# Reshaping a minibinder against RuvA

The starting design is a 72-residue helical minibinder, and the model cannot say with confidence where it sits on its target. That target is RuvA from Ferroacidibacillus organovorans, a subunit of the Holliday junction branch migration complex. All structures and binding effects here are computed rather than measured.

Target sequence: MIAHLVGSVSEREADAVILDVAGVGYRVFLPKRDLDALSMDTMQKLYTVHHVREDAMTLYGFVARADRELFLRLQTVSGIGPRLALQMMSHMATDEIVQAIVYEQTKVLTAAPGVGAKVAGRIVLELKDKVNDLLDGARRGQIQSERRLAADASHSSVYAELSAALSALGYAEREIERVLAQYINAWGDLSLQDALKAALRVLSERGAR

Starting binder: SLSPEERRRLRRYARRFLRFLAAFVRRHGPTERALRLARFGEEFFRERGADESMLEAFRGVIAEYERQIAAQ

Structure prediction before any mutation:
Amino acid sequence: MIAHLVGSVSEREADAVILDVAGVGYRVFLPKRDLDALSMDTMQKLYTVHHVREDAMTLYGFVARADRELFLRLQTVSGIGPRLALQMMSHMATDEIVQAIVYEQTKVLTAAPGVGAKVAGRIVLELKDKVNDLLDGARRGQIQSERRLAADASHSSVYAELSAALSALGYAEREIERVLAQYINAWGDLSLQDALKAALRVLSERGAR
Amino acid sequence: SLSPEERRRLRRYARRFLRFLAAFVRRHGPTERALRLARFGEEFFRERGADESMLEAFRGVIAEYERQIAAQ
């Protein structure tokens, strides 16, 4: 019914956002990874799934079409409802889930809370031949992102901006260098704000003495 | 509570972060990223005991960025 929404994030909740669409506030549940990445007060497009039960209507939202497609296909597997599918996608990126299915890596899927060996086996068995188009789209998107990062100085620019922000907050250059050494392996896909939060957590652990 | 020296140091860093924000906006424009950084800075210095005049400086910058974004 509702295929997408375009609006601004007016509020954050523990597992949802309120998306303001021309004065109408929609509560939209999202994977935690997407929820944490959404910007307050900017125009956002969310691809939605309208889940209807006898006594409830729930709206799930995703930043990418491929994410919404994976969410729907996971629920075709017996024992997987919207909450478990959302929890899987909160723990793993779409690329990781699709690759685990196609390459029959059931152990990778069990890393998600609530997914045991039996459920992981059913996911692989039932979806291996039904997510090939998502593999191509996910692989193409991954290649494009990697090419953009390699060709674009913005990766270096985010590092420089993170360093400048930490220096402005009063951290010593040596501390900054050690924290930023983790940038590519741990923080490469984070926004500047999220990278700052992650860096401060590391600095706090070391500076608590 | 903070010593006079600690208060001076905190004020110095708050001013440095405000200069960082100004440079960021000069390079990228008044974006949602800039607004989120300004709000981050206000929270960071509030948690560390910055005086009200410094926090008002951050709130002024936040209001200015909000106005500039709305005018786009």
């Amino acid at each position: 019914m509702i295929a997408h929404l375009v609006g601004s994030v007016s509020e954050r909740e523990a597992d949802a956002v309120i998306l303001d669409v021309a004065g109408v506030g929609y509560r939209v549940f999202l994977p935690k990874r997407d929820l944490d990445a959404l910007s307050m007060d900017t125009m956002q497009k969310l691809y939605t799934v309208h889940h209807v039960r006898e006594d409830a209507m729930t709206l799930y939202g995703f930043v990418a079409r491929a994410d919404r497609e994976l969410f729907l296909r996971l629920q075709t597997v017996s024992g997987i409802g919207p909450r478990l599918a959302l929890q899987m996608m909160s723990h793993m990126a779409t690329d990781e889930i699709v690759q685990a299915i196609v390459y029959e890596q059931t152990k990778v899927l069990t890393a998600a809370p609530g997914v045991g060996a039996k459920v992981a086996g059913r996911i692989v068995l039932e979806l291996k031949d039904k997510v090939n188009d998502l593999l191509d789209g996910a692989r193409r998107g991954q290649i494009q992102s990697e090419r953009r990062l390699a060709a674009d100085a913005s990766h270096s620019s985010v590092y420089a901006e993170l360093s400048a922000a930490l220096s402005a907050l009063g951290y010593a250059e040596r501390e900054i260098e050690r924290v930023l050494a983790q940038y590519i392996n741990a923080w490469g896909d984070l926004s500047l704000q999220d990278a700052l939060k992650a860096a401060l957590r590391v600095l706090s652990e070391r500076g608590a003495r | 509570s903070l010593s006079p020296e600690e208060r001076r140091r905190l004020r110095r860093y708050a001013r440095r972060f405000l200069r960082f924000l100004a440079a960021f906006v000069r390079r990228h424009g008044p974006t949602e990223r800039a607004l989120r950084l300004a709000r981050f800075g206000e929270e960071f210095f509030r948690e560390r005991g910055a005086d009200e005049s410094m926090l008002e400086a951050f709130r002024g910058v936040i209001a200015e960025y909000e106005r500039q974004i709305a005018a786009q």

Each variant is made from the best design so far, called the reference, and compared with it. Substitutions always refer to the binder.

## R16Y/F17Y/E32I/R48F

From what the model says, R16Y/F17Y/E32I/R48F likely diminishes binding. The variant puts neighboring tyrosines on helix 1 and trades two charged residues on helix 2 for hydrophobic ones. Greasy side chains generally help when they have a matching surface to lie against, but neither this variant nor the start has a reliable placement, so contacts cannot explain the decline. The start remains the reference.

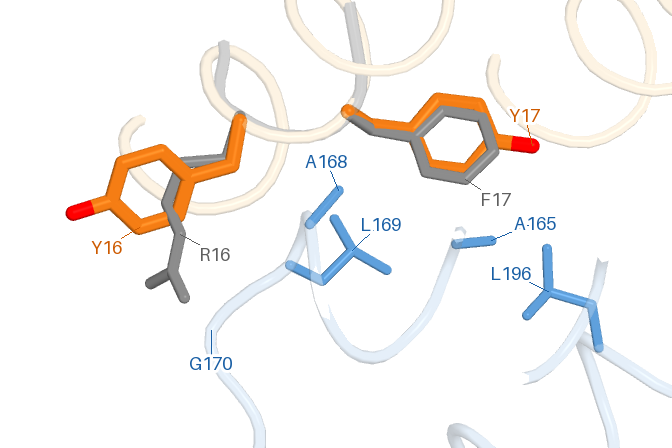
Binder substitutions R16Y and F17Y with target A165, A168, L169, G170 and L196, showing old side chains in gray, new ones in orange and target residues in blue. In every panel, a dashed line is a polar contact in that particular model; the text counts only contacts that most of the models share.

## L10A/F17I

The binder with L10A/F17I is predicted to underperform the reference. Both substitutions shrink hydrophobic side chains on helix 1, and the second replaces a flat ring with a branched chain. The binder's position is still uncertain, which leaves the cause open, and neither change is kept.

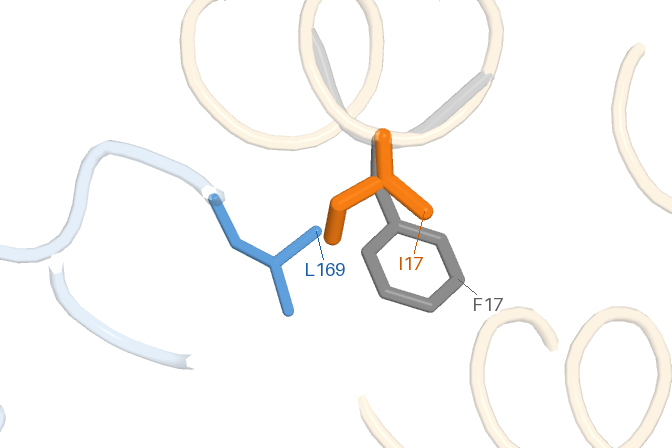
Binder substitution F17I with target L169.

## F17M/E32F

What F17M/E32F does to predicted binding is weaken it. Helix 1 gives up a ring for flexible methionine, while helix 2 gains a ring in place of a negative charge. There is again no dependable interface to interpret, and the starting design stays.

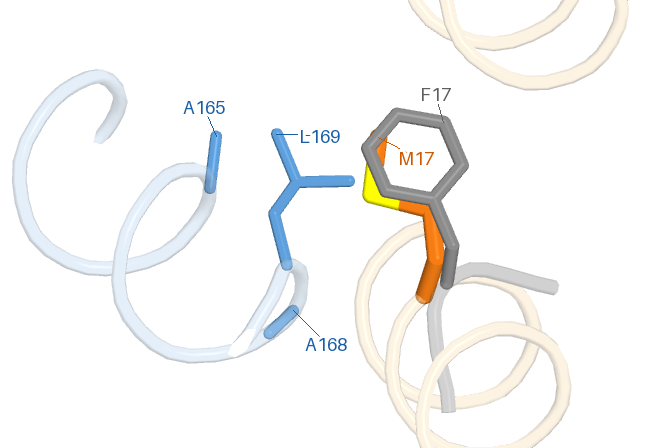
Binder substitution F17M with target A165, A168 and L169.

## R36S/F40I

Within the binder, the R36S/F40I change greatly increases its computed affinity for the target. The complex now has a well-defined arrangement. On helix 2, S36 rests against target Q193, and I40, one turn along, nestles among target Q193, L196 and K197.

A plausible reading is that arginine and phenylalanine are too bulky to let the helices approach, and that arginine's charge is unwelcome near target K197. Isoleucine offers a more compact hydrophobic surface for the target's leucine and the carbon stretch of its lysine. The substitutions arrive together, so neither can take sole credit. Both enter the new reference.

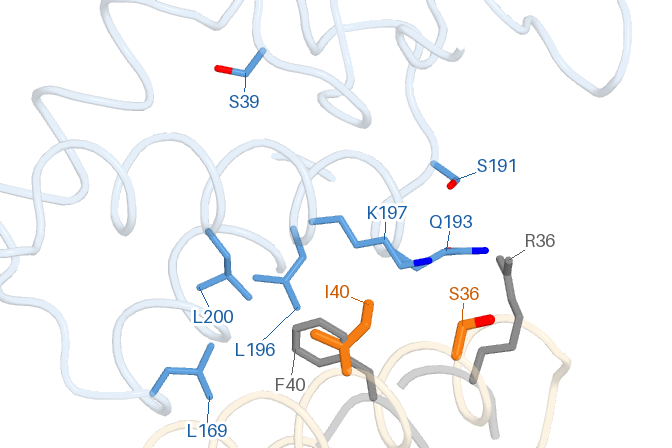
Binder substitutions R36S and F40I with target residues including Q193, L196, K197 and L200.

## F20W/R27K/I40R

It seems that F20W/R27K/I40R, when placed in the reference, is highly unfavorable to predicted binding. In the reference, binder F20 covers target A164 and A165, binder R27 forms a salt bridge with target E161, and binder I40 meets target Q193, L196 and K197.

The variant loses that defined placement. Lysine preserves the charge at 27, but tryptophan may be too large for the space over the alanines, and arginine at 40 would bring a positive charge beside target K197. The reference is unchanged.

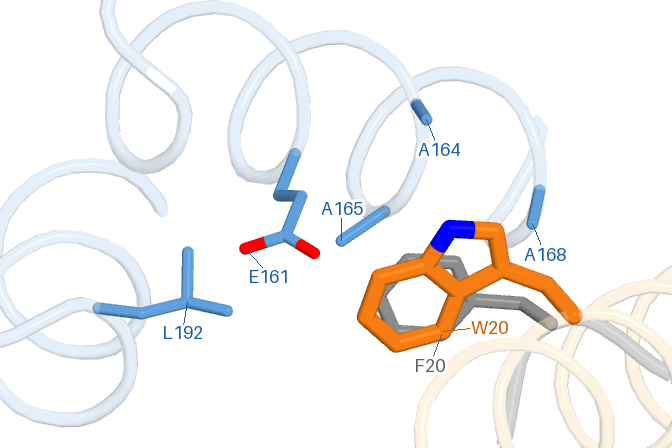
Binder substitution F20W with target E161, A164, A165, A168 and L192.

## Y13F/F17Y

From what the model says, Y13F/F17Y likely has little or no effect on binding. The pair removes a hydroxyl from one helix 1 ring and adds one to another. Binder residue 13 still lies against target L169 and G170, and residue 17 against target A165, A168 and L169, although binder H28 loses touch with target E161.

The rings appear to matter more than their hydroxyls, though opposing effects could also cancel. The pair is not carried forward.

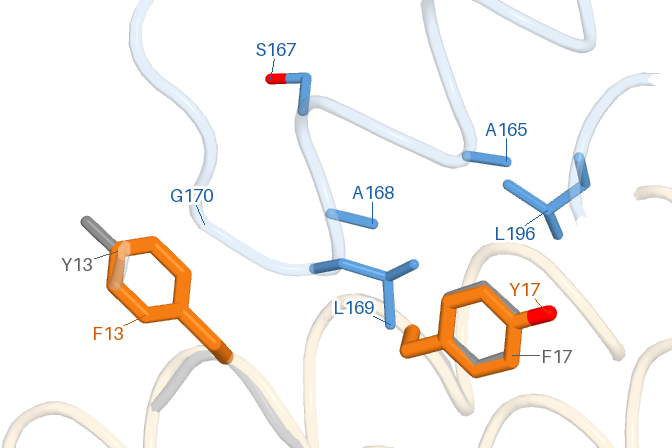
Binder substitutions Y13F and F17Y with target residues including A165, A168, L169 and G170.

## R33H/S36Y/F44L

The binder with R33H/S36Y/F44L is predicted to fall far short of the reference. Beforehand, binder R33 and S36 both touch target Q193, while binder F44 sits among target L169, Y171 and L200. Afterward, the model cannot place the binder reliably.

Tyrosine may crowd position 36, and leucine may fill the hydrophobic patch at 44 less completely than a ring does. The variant is set aside.

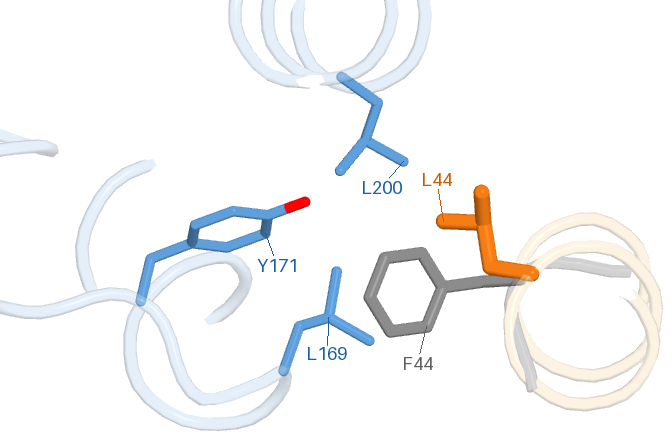
Binder substitution F44L with target L169, Y171 and L200.

## R27Q/I40D/F44P

What R27Q/I40D/F44P does to modelled binding is weaken it severely. No clear docking arrangement survives, and each substitution offers a possible reason. Glutamine lacks the charge for the salt bridge to target E161. Aspartate puts a charge where isoleucine meets target L196. Proline removes the ring facing target L169, Y171 and L200, and may also distort helix 2. None is kept.

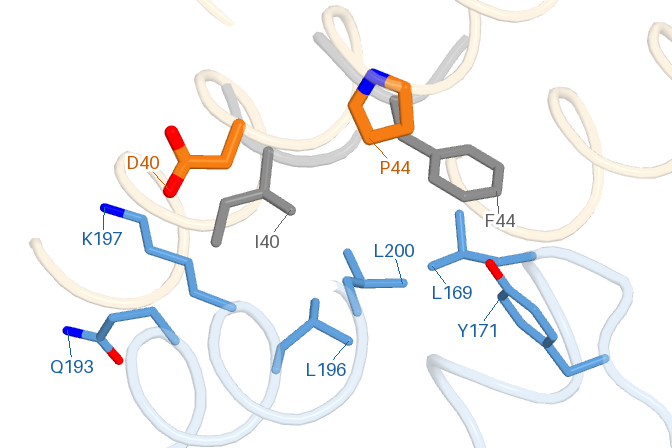
Binder substitutions I40D and F44P with target L169, Y171, Q193, L196, K197 and L200.

## F17L/F24S/L37N

Within the binder, the F17L/F24S/L37N change sharply decreases its expected affinity for the target. In the reference, F17 covers target A165, A168 and L169, F24 reaches target E161 and L192, and L37 leans on target L192 and Q193.

The variant has no settled position. It gives up hydrophobic surface on both helices at once, with small polar groups replacing side chains that shield target L192, which may account for the loss. The reference stays as it is.

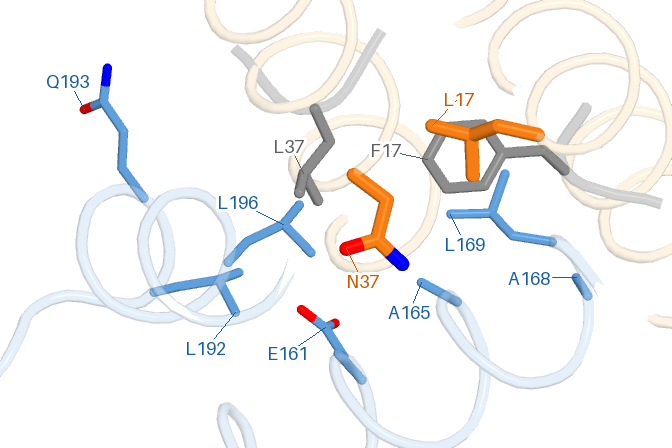
Binder substitutions F17L and L37N with target residues including A165, A168, L169, L192 and Q193.

## F17Y/R33Q/S53A

It seems that F17Y/R33Q/S53A, when placed in the reference, is favorable to predicted binding. Where binder R33 simply touches target Q193, Q33 forms a hydrogen bond with it and also rests on target L192. Binder Y17 keeps the ring's contacts with target A165, A168 and L169. Position 53, on helix 3, has no consistent target contact in either form, and binder H28 loses its contact with target E161.

The new hydrogen bond is an attractive explanation, since glutamine amides can both donate and accept. Alanine might also stabilize helix 3, and the effects are not separated. All three substitutions join R36S/F40I in the reference.

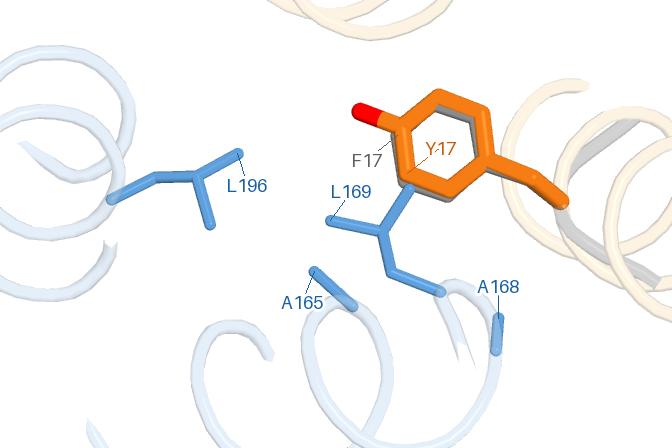
Binder substitution F17Y with target A165, A168, L169 and L196.

## F20E/S36A/I40Q

From what the model says, F20E/S36A/I40Q likely diminishes binding a great deal. The binder's placement becomes uncertain again. Glutamate replaces the ring over target A164 and A165, whose methyl groups offer a charge no partner. Glutamine makes the side chain facing target L196 polar, and alanine removes the hydroxyl near target Q193. Lost hydrophobic contact is a likely contributor, and the variant is dropped.

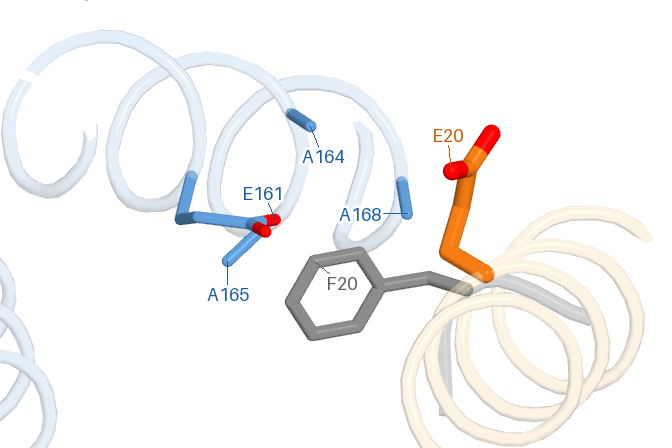
Binder substitution F20E with target E161, A164, A165 and A168.

## L37V/I40V/F44V

The binder with L37V/I40V/F44V is predicted to underperform the reference by a wide margin. It still docks, and V37 retains contact with target L192 and Q193. However, V40 no longer reaches target Q193, keeping L196 and K197, and V44 loses target Y171, keeping L169 and L200.

Because all three positions remain hydrophobic, the result suggests that reach and shape matter too. Valine's modest tendency to form helices could add to the cost. The longer side chains stay.

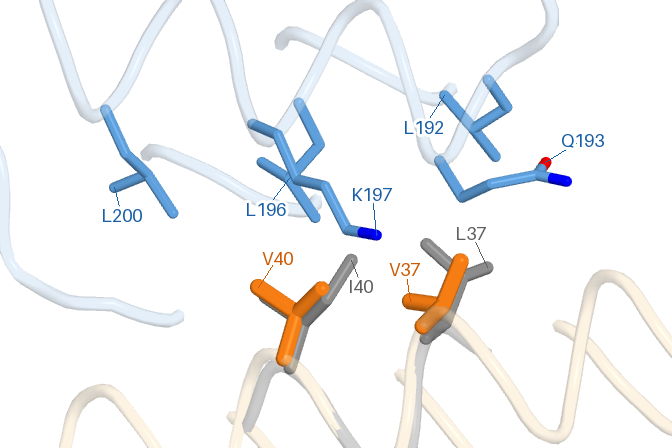
Binder substitutions L37V and I40V with target L192, Q193, L196, K197 and L200.

## L2P/R12H/Y13F/F24H

What L2P/R12H/Y13F/F24H does to computed binding is strengthen it. At binder position 24, a phenyl ring lying against target E161 and L192 gives way to a histidine that hydrogen bonds to E161. Binder F13 adds target A168 to its contacts with L169 and G170. Elsewhere, binder R9 gains a hydrogen bond to the backbone of target G170, and binder Q33 settles against target Q193.

Position 2, in a loop, and position 12, on helix 1, make no lasting target contact before or after. A polar ring plausibly suits the target's glutamate better, though no single substitution is isolated. All four pass into the reference.

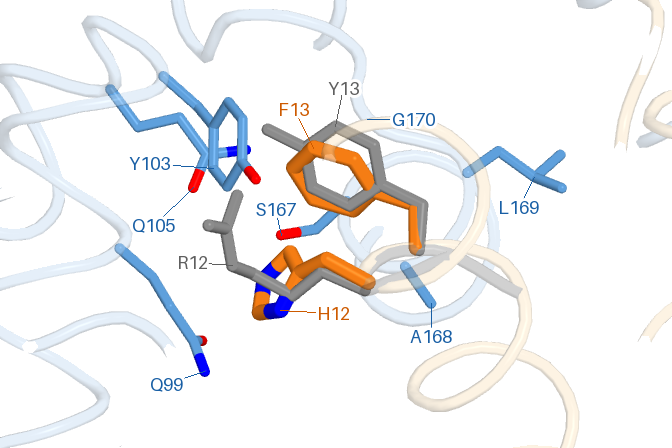
Binder substitutions R12H and Y13F with target residues including Y103, S167, A168, L169 and G170.

## H12R/F13Y/Y17F/F20M

Within the binder, the H12R/F13Y/Y17F/F20M change greatly decreases its predicted affinity for the target. Contacts thin out along helix 1. Residue 13 loses target A168, residue 17 loses target A165, and residue 20 loses target A164. The bond from binder R9 to target G170 also disappears, while position 12 stays out of the interface.

Three substitutions restore starting residues, and the opposite swaps at 13 and 17 are roughly neutral together in an earlier background. That casts suspicion on losing the F20 ring, without proving it responsible. The reference is retained.

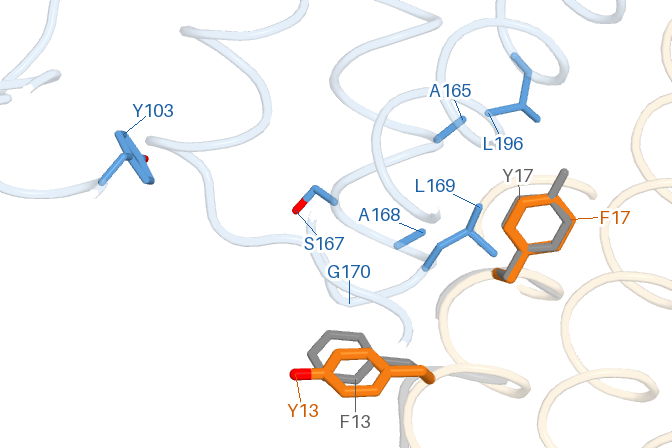
Binder substitutions F13Y and Y17F with target residues including A165, A168, L169 and G170.

## R19Y/F20S/R26Y/Q33M

It seems that R19Y/F20S/R26Y/Q33M, when placed in the reference, is very unfavorable to modelled binding. The binder docks in a different way. S20 now touches target L169 and hydrogen bonds to its backbone, while M33 meets target A164 instead of Q193. Neither new tyrosine engages the target consistently, and neither do the arginines they replace.

Removing both the ring over the target's alanines and the amide paired with its Q193 may release the original arrangement. The substitutions are discarded.

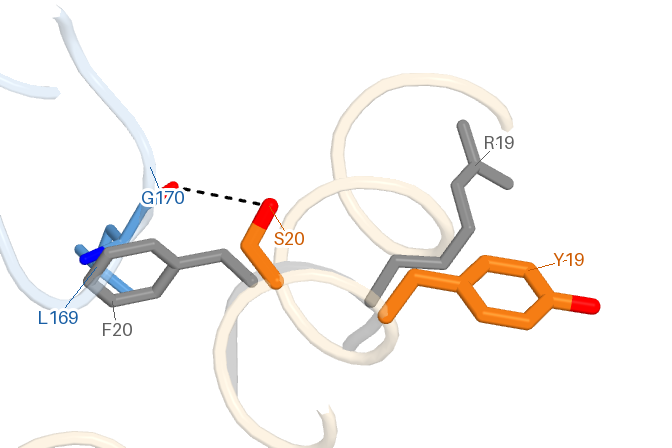
Binder substitutions R19Y and F20S with target L169 and G170.

## H12R/A23I/L37F/F44Y

From what the model says, H12R/A23I/L37F/F44Y likely diminishes binding greatly. Locally there are gains: F37 adds target L196 to L192 and Q193, and Y44 keeps its neighbors while hydrogen bonding to target Y171. Positions 12 and 23 remain without a regular target partner.

However, the binder shifts. Its R9 loses the bond to target G170, and its Q33 leaves target Q193 for L192, although its R16 gains a bond to the backbone of target S167. The larger side chains may push the helices out of register, a reminder that new contacts can cost existing ones. The variant is not adopted.

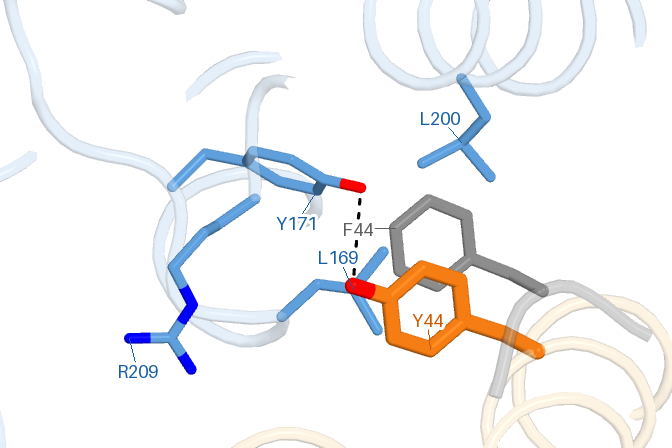
Binder substitution F44Y with target L169, Y171, L200 and R209.

## The final design

The best design carries L2P/R12H/Y13F/F17Y/F24H/R33Q/R36S/F40I/S53A. It is predicted to bind far better than the start, through a confidently modelled interface.

Final binder: SPSPEERRRLRHFARRYLRFLAAHVRRHGPTEQALSLARIGEEFFRERGADEAMLEAFRGVIAEYERQIAAQ

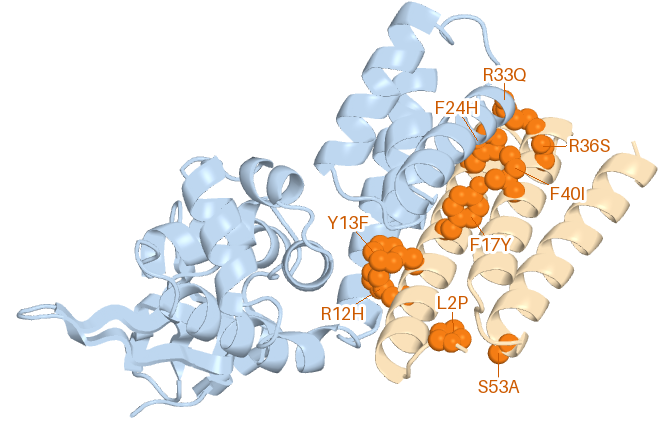
The whole final complex, with the target in pale blue, the binder in pale orange and side chains that differ from the start as orange spheres.

## What this target wants from a binder

The predictions favor two binder helices presenting a fitted hydrophobic surface. Helix 1 supplies aromatic rings at 13, 17 and 20, which spread over target A164, A165, A168, L169 and G170, with binder R16 also touching A168. Helix 2 supplies medium-sized aliphatic side chains, L37 and I40, against target L192, Q193, L196 and K197. Binder F44 fits the patch of target L169, Y171 and L200, with binder F45 alongside on L169.

Around that core, the predictions favor a small residue at 36 and well-placed polar partners: binder H24 for target E161, binder Q33 for target Q193, and binder R9 for the backbone of target G170.

They disfavor variants with charged or polar residues at 20, 37 or 40, bulky residues at 36, or proline within helix 2. Variants that shrink or enlarge the side chains at 20, 37, 40 and 44 also fare poorly. These preferences are inferred from grouped substitutions, but together they suggest keeping those core positions hydrophobic and close to their final size.